# Mutating a helical minibinder against a HAD domain-containing protein

The target is a HAD domain-containing protein from Pseudonocardiaceae: MNTLVFLDIDGVLNPWAAQVCPPGYTEHRWRARKAWLSSAHGPALLALAERVDVELVWASSWAGDANVLAGKAIGLPPLRAVTFAGPHADTGPEWKFAAVGRFAYGRPLVWFDDDFDLRPGARERFLRRRDQPTLLVPVDPAVGLTQEHLDAVAG

The starting binder, a 79-residue minibinder: SEKEALYEERKEAAKKALKAFNIDDPELAREIDDALEKIYKKSVRKDIPLDELRRDLQGAFSEFMISVKRILYERKKRQ

Co-folded model of the target and the binder:
Amino acid sequence: MNTLVFLDIDGVLNPWAAQVCPPGYTEHRWRARKAWLSSAHGPALLALAERVDVELVWASSWAGDANVLAGKAIGLPPLRAVTFAGPHADTGPEWKFAAVGRFAYGRPLVWFDDDFDLRPGARERFLRRRDQPTLLVPVDPAVGLTQEHLDAVAG
Amino acid sequence: SEKEALYEERKEAAKKALKAFNIDDPELAREIDDALEKIYKKSVRKDIPLDELRRDLQGAFSEFMISVKRILYERKKRQ
């Protein structure tokens, strides 16, 4: 496995911008969190990882809850997760890019997220620093992750 | 205390996020303040471990950030 596939939760697996819980999704509530999630996503992501021989990695502010809550709900085994250390680590001027870049240093990456342009200039600075194949796949937070997004990952 | 420091840090983070994104929404500001305070006061009253407090504050902050992102999303739709 050489390519890393980074996966966000909110906006990607959880279409928080939809007006109502979309067809094929169910509402999941935990003490401090809620999300609309689809049990179809886990199998689809695992099929992708096997077909393209890639590693799936969480790139989400959910931290440990990514595996024990979201991943479990959609049928994923435990994944490695990017750590966003420090206060405001994913709301600062570089957003998630610095941490993802360190995690993926020297490796090709694909990344599904709804917020690549949240912080001005951060995406452009990140792409300028990348010396390996890099595909950023923007996901509409009103729709969530689709098979079309997954099919964009080249074998 | 460590609990109080963590709570105060999350409060400041919420204020900074609203400023960083130019959001003037008193109801949202009150909602996150109330959510964080409720979590903190419960942690003191029930002697909740620090790691559990951190997780609960982080979850509440994540929900607040979805609300922030919803506001930004609606701004983009208008322009």

The binder's third helix runs past target R31 and R33, then target W16 and D115. Its first helix faces target P87, H88 and L118. All structures and outcomes here are computed from models of the interface, and none is measured. Each step mutates the parent, meaning the best design so far, and every mutation is in the binder.

## The target's W16 and P87 loops

Step 1. Swapping in A13F/Y73E is predicted to leave a much weaker binder. The variant cannot be placed reliably on the target, so only the old contacts are known. Binder A13 grazes target H88, and Y73 lies against target W16, A17 and P141. Phenylalanine may be too bulky, or glutamate may give up ring packing while bringing negative charge near target D140. The parent stays.

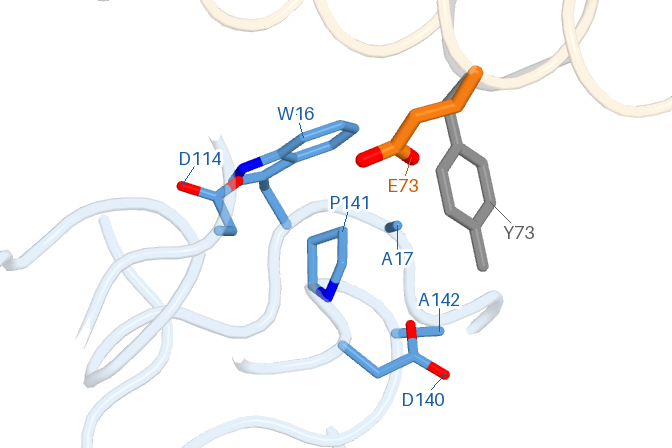
Y73E with the variant overlaid on the parent's pose, near target W16, A17 and P141; old side chains are gray, new ones orange and target residues blue. These views use one predicted model apiece and draw its polar contacts as dashes; some don't hold up in repeat predictions, and the text doesn't count them.

Step 2. With R70K/L72M, predicted binding holds. Lysine at 70 still rests on target W16 but lacks arginine's hydrogen bond to its backbone, which suggests that bond is dispensable. Methionine at 72, like leucine, only brushes target L118. Neither mutation is kept.

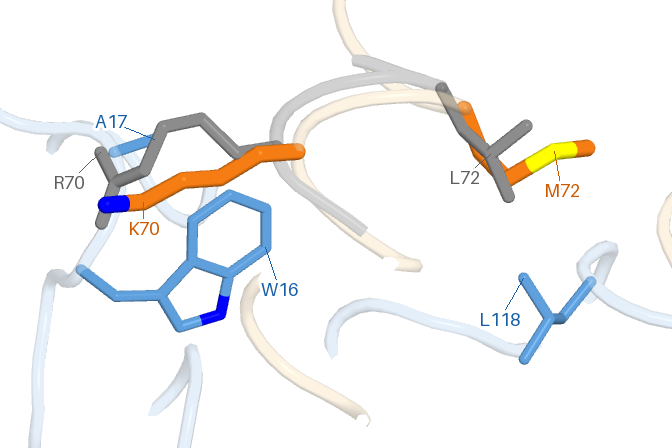
R70K and L72M beside target W16, A17 and L118.

Step 3. After E9V/A13T/F21M/K69I, the binder likely binds far more loosely. Binder V9 still meets target P87, and T13 packs against target P87 and H88. Methionine at 21 keeps target L118 but loses R119. Isoleucine at 69 stays on target W16 but cannot form lysine's salt bridges to target D114 and D115. Leaving those acids without a partner is a plausible cost, though four simultaneous changes prevent a firm assignment. The parent stays.

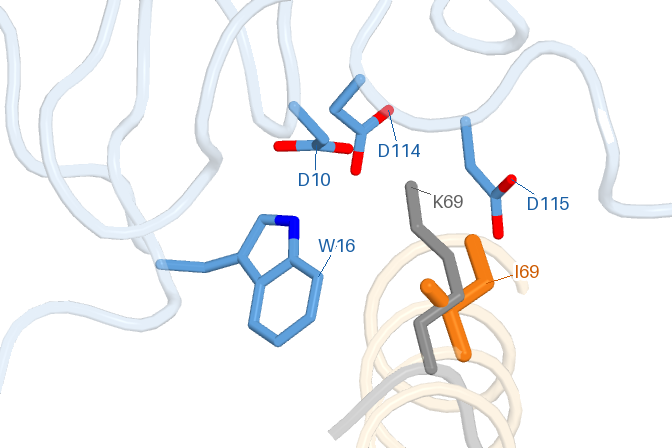
K69I among target W16, D114 and D115.

Step 4. A13V/R55K gives a binder likely on par with the parent. Valine reaches target P87 and H88, and binder R10 gains contact with P87. Arginine at 55 lies against target D65 but also near the like-charged target R31, whereas lysine makes no lasting contact. These changes may be minor or may cancel, and neither mutation is kept.

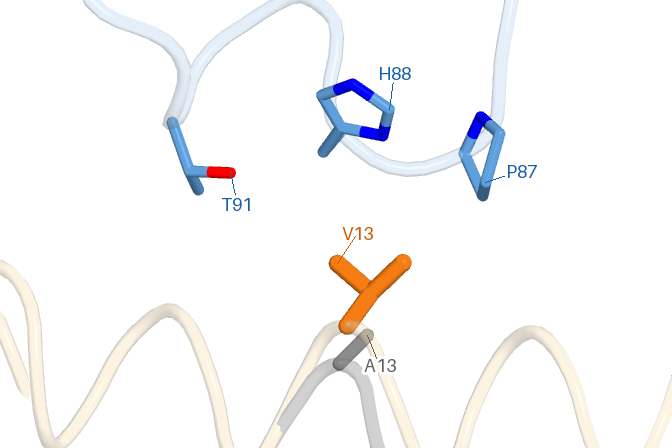
A13V next to target P87, H88 and T91.

## The middle of helix 3 and the target's R31–K34 stretch

Step 5. For the F61Y/E63Q variant, predicted binding strength grows. Binder F61 has no persistent contact, while tyrosine just reaches target P87, D90 and T91. Glutamine at 63 keeps glutamate's packing on target R33 and its hydrogen bond to the target K34 backbone. Binder R10 and A13 also settle against target P87. Closer packing around that proline may help, but the mutations are not tested separately. This variant becomes the parent.

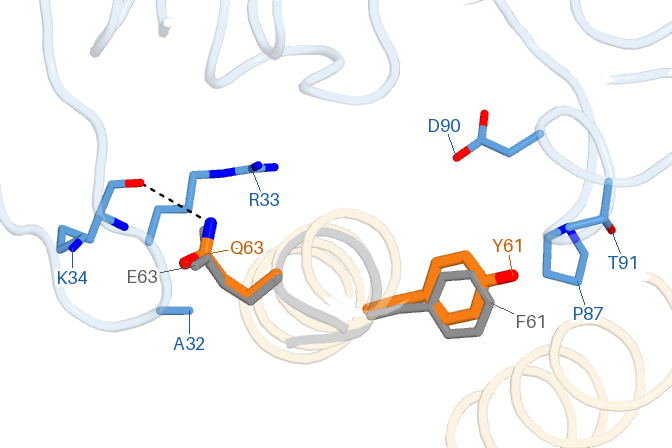
E63Q and F61Y with target R33, K34, P87, D90 and T91.

Step 6. Swapping in E9K/R10L/F21L/Y61F is expected to weaken binding. Lysine at 9 trades packing on target P87 for a hydrogen bond to the target G86 backbone, while L10 and F61 lose touch with the target. Leucine at 21 retains target L118 but not T91 or R119. Binder Q58 loses its hydrogen bond to target S61, and Q63 loses target R33 and K34. The spread of losses suggests a general loosening. The parent stays.

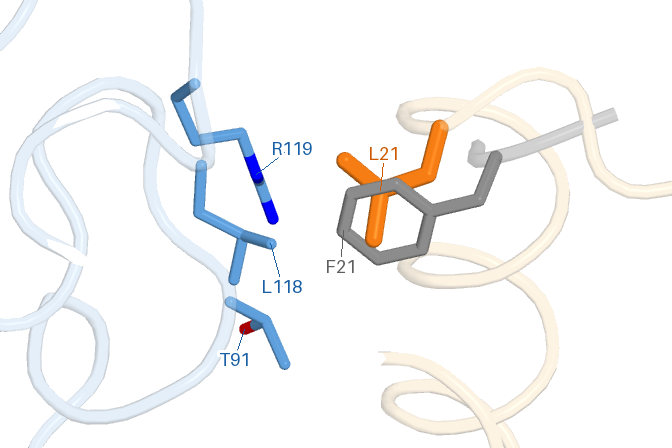
F21L near target T91, L118 and R119.

Step 7. For E52H/Q63D, modelled binding worsens. Histidine at 52 gives up the salt bridge to target R31 and finds no replacement. Aspartate at 63, shorter than glutamine, only skims target A32 and no longer reaches R33 or the K34 backbone. Either loss could contribute, and both mutations are dropped.

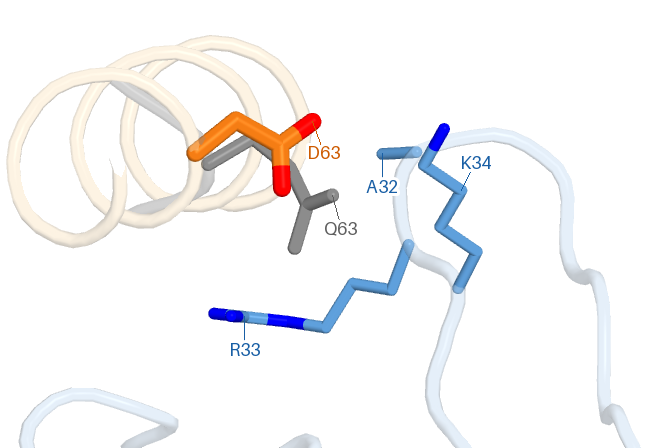
Q63D beside target A32, R33 and K34.

Step 8. After A17N/Q63P, the binder likely binds much more weakly. Asparagine at 17 makes fuller contact with target T91 than alanine does. Proline at 63 loses target R33 and K34, barely reaching A32, and binder E52 loses its salt bridge to target R31. Proline lacks the backbone NH that a helix needs, so it may distort helix 3. The parent stays.

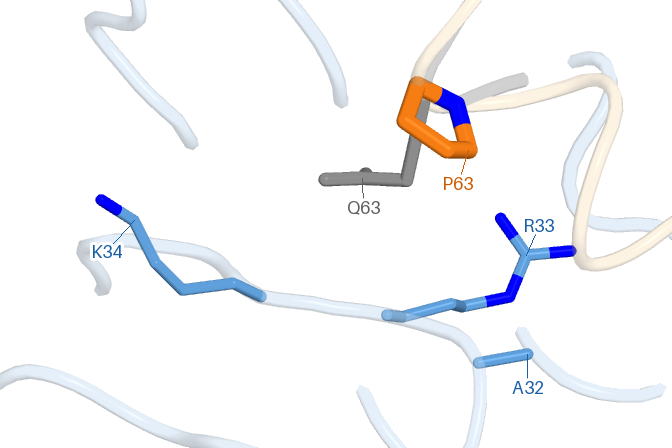
Q63P alongside target A32, R33 and K34.

Step 9. E52W/Q63G yields a binder likely level with the parent. Tryptophan replaces the salt bridge to target R31 with packing, a natural pairing of an aromatic ring and arginine. Glycine at 63 makes no stable contact, while binder Y73 gains a hydrogen bond to target D140. The contacts at 63 are apparently expendable or compensated here, so their loss alone may not explain steps 7 and 8. Neither mutation is kept.

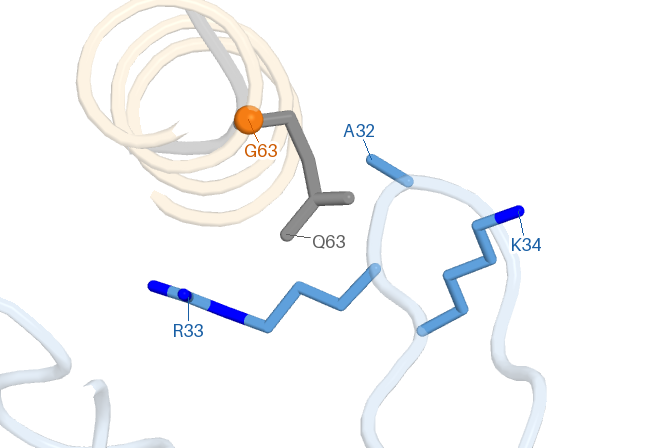
Q63G with target A32, R33 and K34.

Step 10. For the R55L/Y61L variant, computed binding strength rises. Leucine at 55 packs against target D65 and removes a positive charge from beside target R31. Arginine's salt bridge to target D65 is lost, but binder R54 forms one instead. Leucine at 61 packs on target P87 and H88, where tyrosine's contacts are faint.

Binder Q58 moves its hydrogen bond from the backbone of target S61 to that of P87, the binder A20 backbone bonds to target R119, and binder K69 loses its packing on target D115. Less repulsion and closer packing could both contribute. This variant becomes the parent.

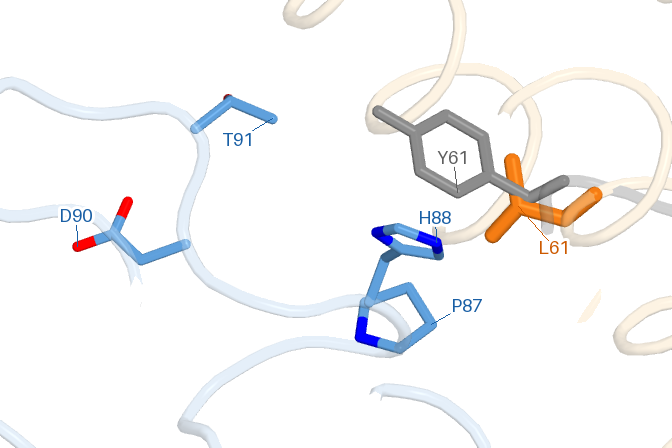
Y61L near target P87, H88, D90 and T91.

Step 11. Swapping in R10Y/G59A/L61Y/S62D is predicted to give a stronger binder. Serine at 62 hardly reaches target R33 in the parent. Aspartate packs against it, forms a salt bridge with it and hydrogen-bonds to target S61, despite lying near the acidic target D10. Alanine at 59 adds a methyl group against target R31 and R33, and generally suits a helix better than glycine.

Binder Y10 keeps the contact with target P87, and Y61 now both packs on that proline and hydrogen-bonds to its backbone. Binder E9 gains target H88 and L55 gains target R31, while binder A20 and F21 lose target R119 and E52 loses packing on target R31. No mutation can be credited alone, and all four carry into the new parent.

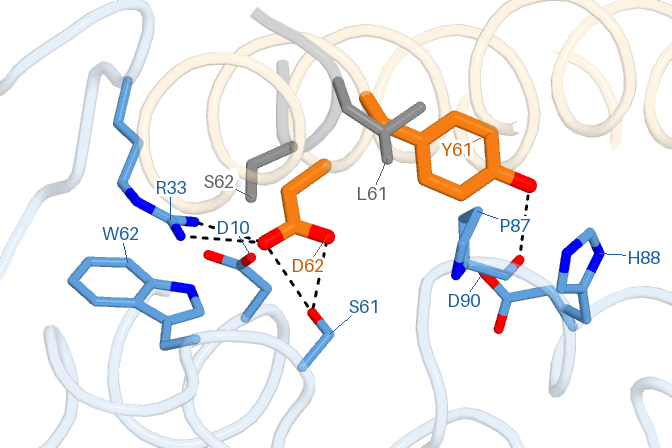
S62D and L61Y with target D10, R33, S61 and P87.

Step 12. With A59D/Q63W, predicted binding worsens sharply. Aspartate at 59 forms salt bridges with target R31 and R33 but sits near the like-charged target D65. Tryptophan at 63 loses the bond to the target K34 backbone and settles nowhere. Binder E52 loses its salt bridge to target R31, L55 its packing there, and Q58 its packing on target S61. The new salt bridges seem to come at the expense of established contacts. The parent stays.

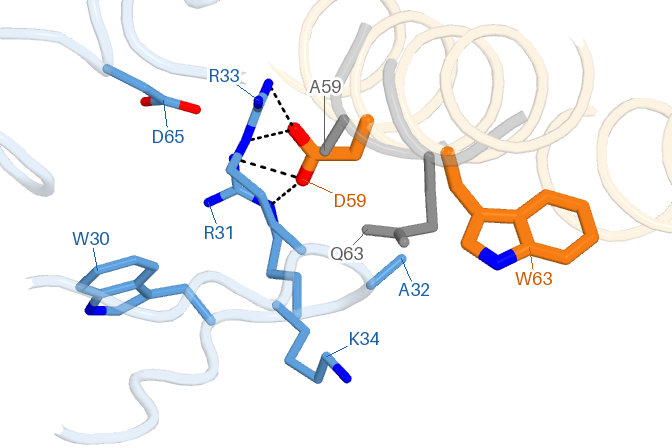
A59D and Q63W among target R31, R33, K34 and D65.

Step 13. After E52D/A59S, the binder likely binds as before. The shorter acid at 52 only grazes target R31, losing the salt bridge. Serine at 59 preserves alanine's packing on target R31 and R33, and adds packing and a backbone hydrogen bond with target A32. A small, uncharged side chain seems to fit here. Neither mutation is kept.

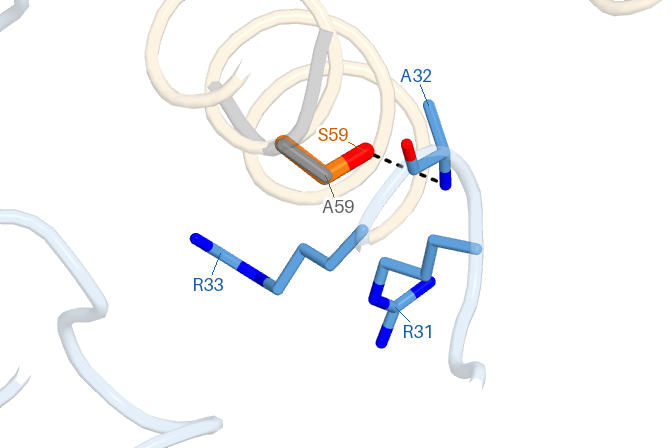
A59S against target R31, A32 and R33.

## Around target L118, W16 and P87

Step 14. A17H/F21S/K69R/L72V gives a likely poorer binder than the parent. Histidine at 17 makes only glancing contact with target D90 and T91. Binder S21 and V72 both lose target L118, and M65 loses target D90. Arginine at 69 keeps the packing on target W16 and the salt bridge to target D115, though not the packing on D115. Lost hydrophobic cover of L118 is a reasonable suspect. The parent stays.

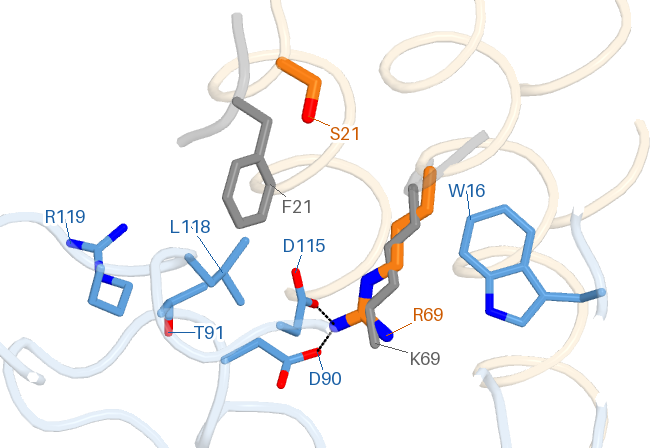
K69R and F21S with target W16, D115, L118 and R119.

Step 15. For the F21I/Y61F/Q63V/I66F variant, predicted binding strength shrinks greatly. Binder I21 loses target L118, and V63 loses the bond to the target K34 backbone. Phenylalanine at 61 packs on target P87 and T91 but has no hydroxyl to bond to the P87 backbone. Binder F66 meets target D10 and W16, as isoleucine does. Binder D62 now lies near another acid, target D90, while A59 loses target R31 and Y73 loses target A17. Several costs probably add up, and the parent stays.

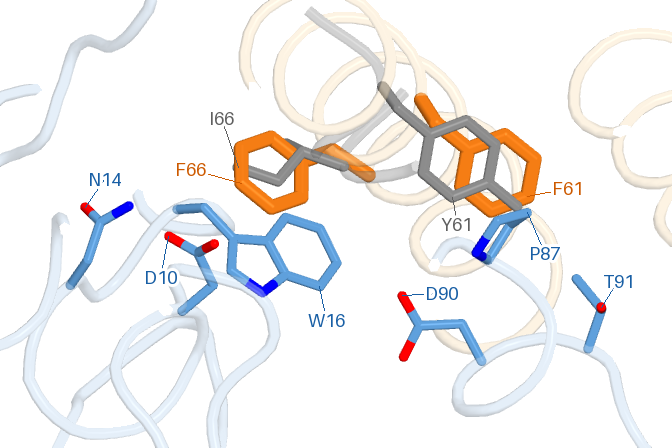
I66F and Y61F near target D10, W16, P87 and T91.

Step 16. Swapping in A13V/R70K is expected to leave an equally good binder. Valine adds target H88 to alanine's contact with P87. Lysine again keeps the packing on target W16 without the backbone hydrogen bond. This agrees with steps 2 and 4, and neither mutation is kept.

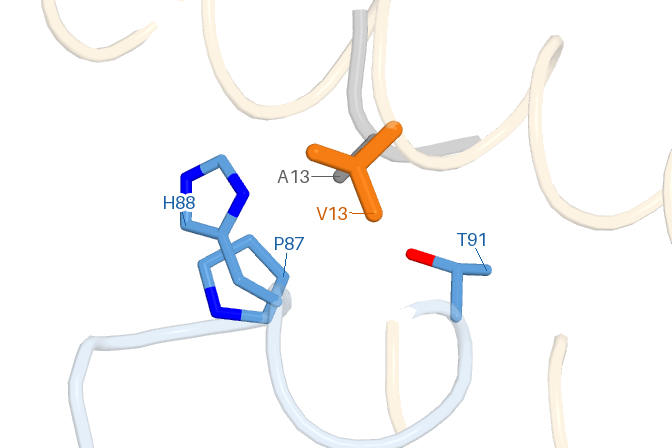
A13V beside target P87, H88 and T91.

## The whole interface

The best design comes from step 11 and carries R10Y/R55L/G59A/F61Y/S62D/E63Q. It is predicted to bind far better than the start, with a confidently modelled interface.

Its sequence: SEKEALYEEYKEAAKKALKAFNIDDPELAREIDDALEKIYKKSVRKDIPLDELRLDLQAAYDQFMISVKRILYERKKRQ

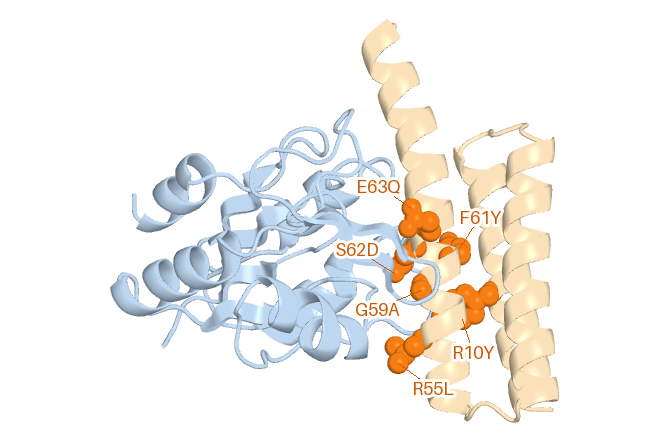
The final complex, with the target pale blue, the binder pale orange and side chains that differ from the start as orange spheres.

Because every step combines mutations, preferences at single positions remain inferences. Facing target R31 and R33, the predictions favor acids at binder 56 and 62, leucine at 55, and a small uncharged residue at 59. Binder 52 accepts glutamate, aspartate or tryptophan in the combinations tried. Glutamine at 63 bonds to the target K34 backbone, although glycine is tolerated alongside W52.

At target P87 and H88, the favored design packs binder E9, Y10, A13 and Y61 against the loop, with hydrogen bonds from E9 and Y61. Valine also fits at 13, and leucine at 61. Around target W16, it keeps hydrophobic I66, a positive residue at 69 for target D115, arginine or lysine at 70, and Y73 against target A17 and P141. Binder F21 covers target L118.

The predictions disfavor variants that replace F21, remove the charge at 69, return 61 to phenylalanine, or put phenylalanine at 13 with glutamate at 73. They also disfavor those with aspartate at 59, or with proline, aspartate, tryptophan or valine at 63.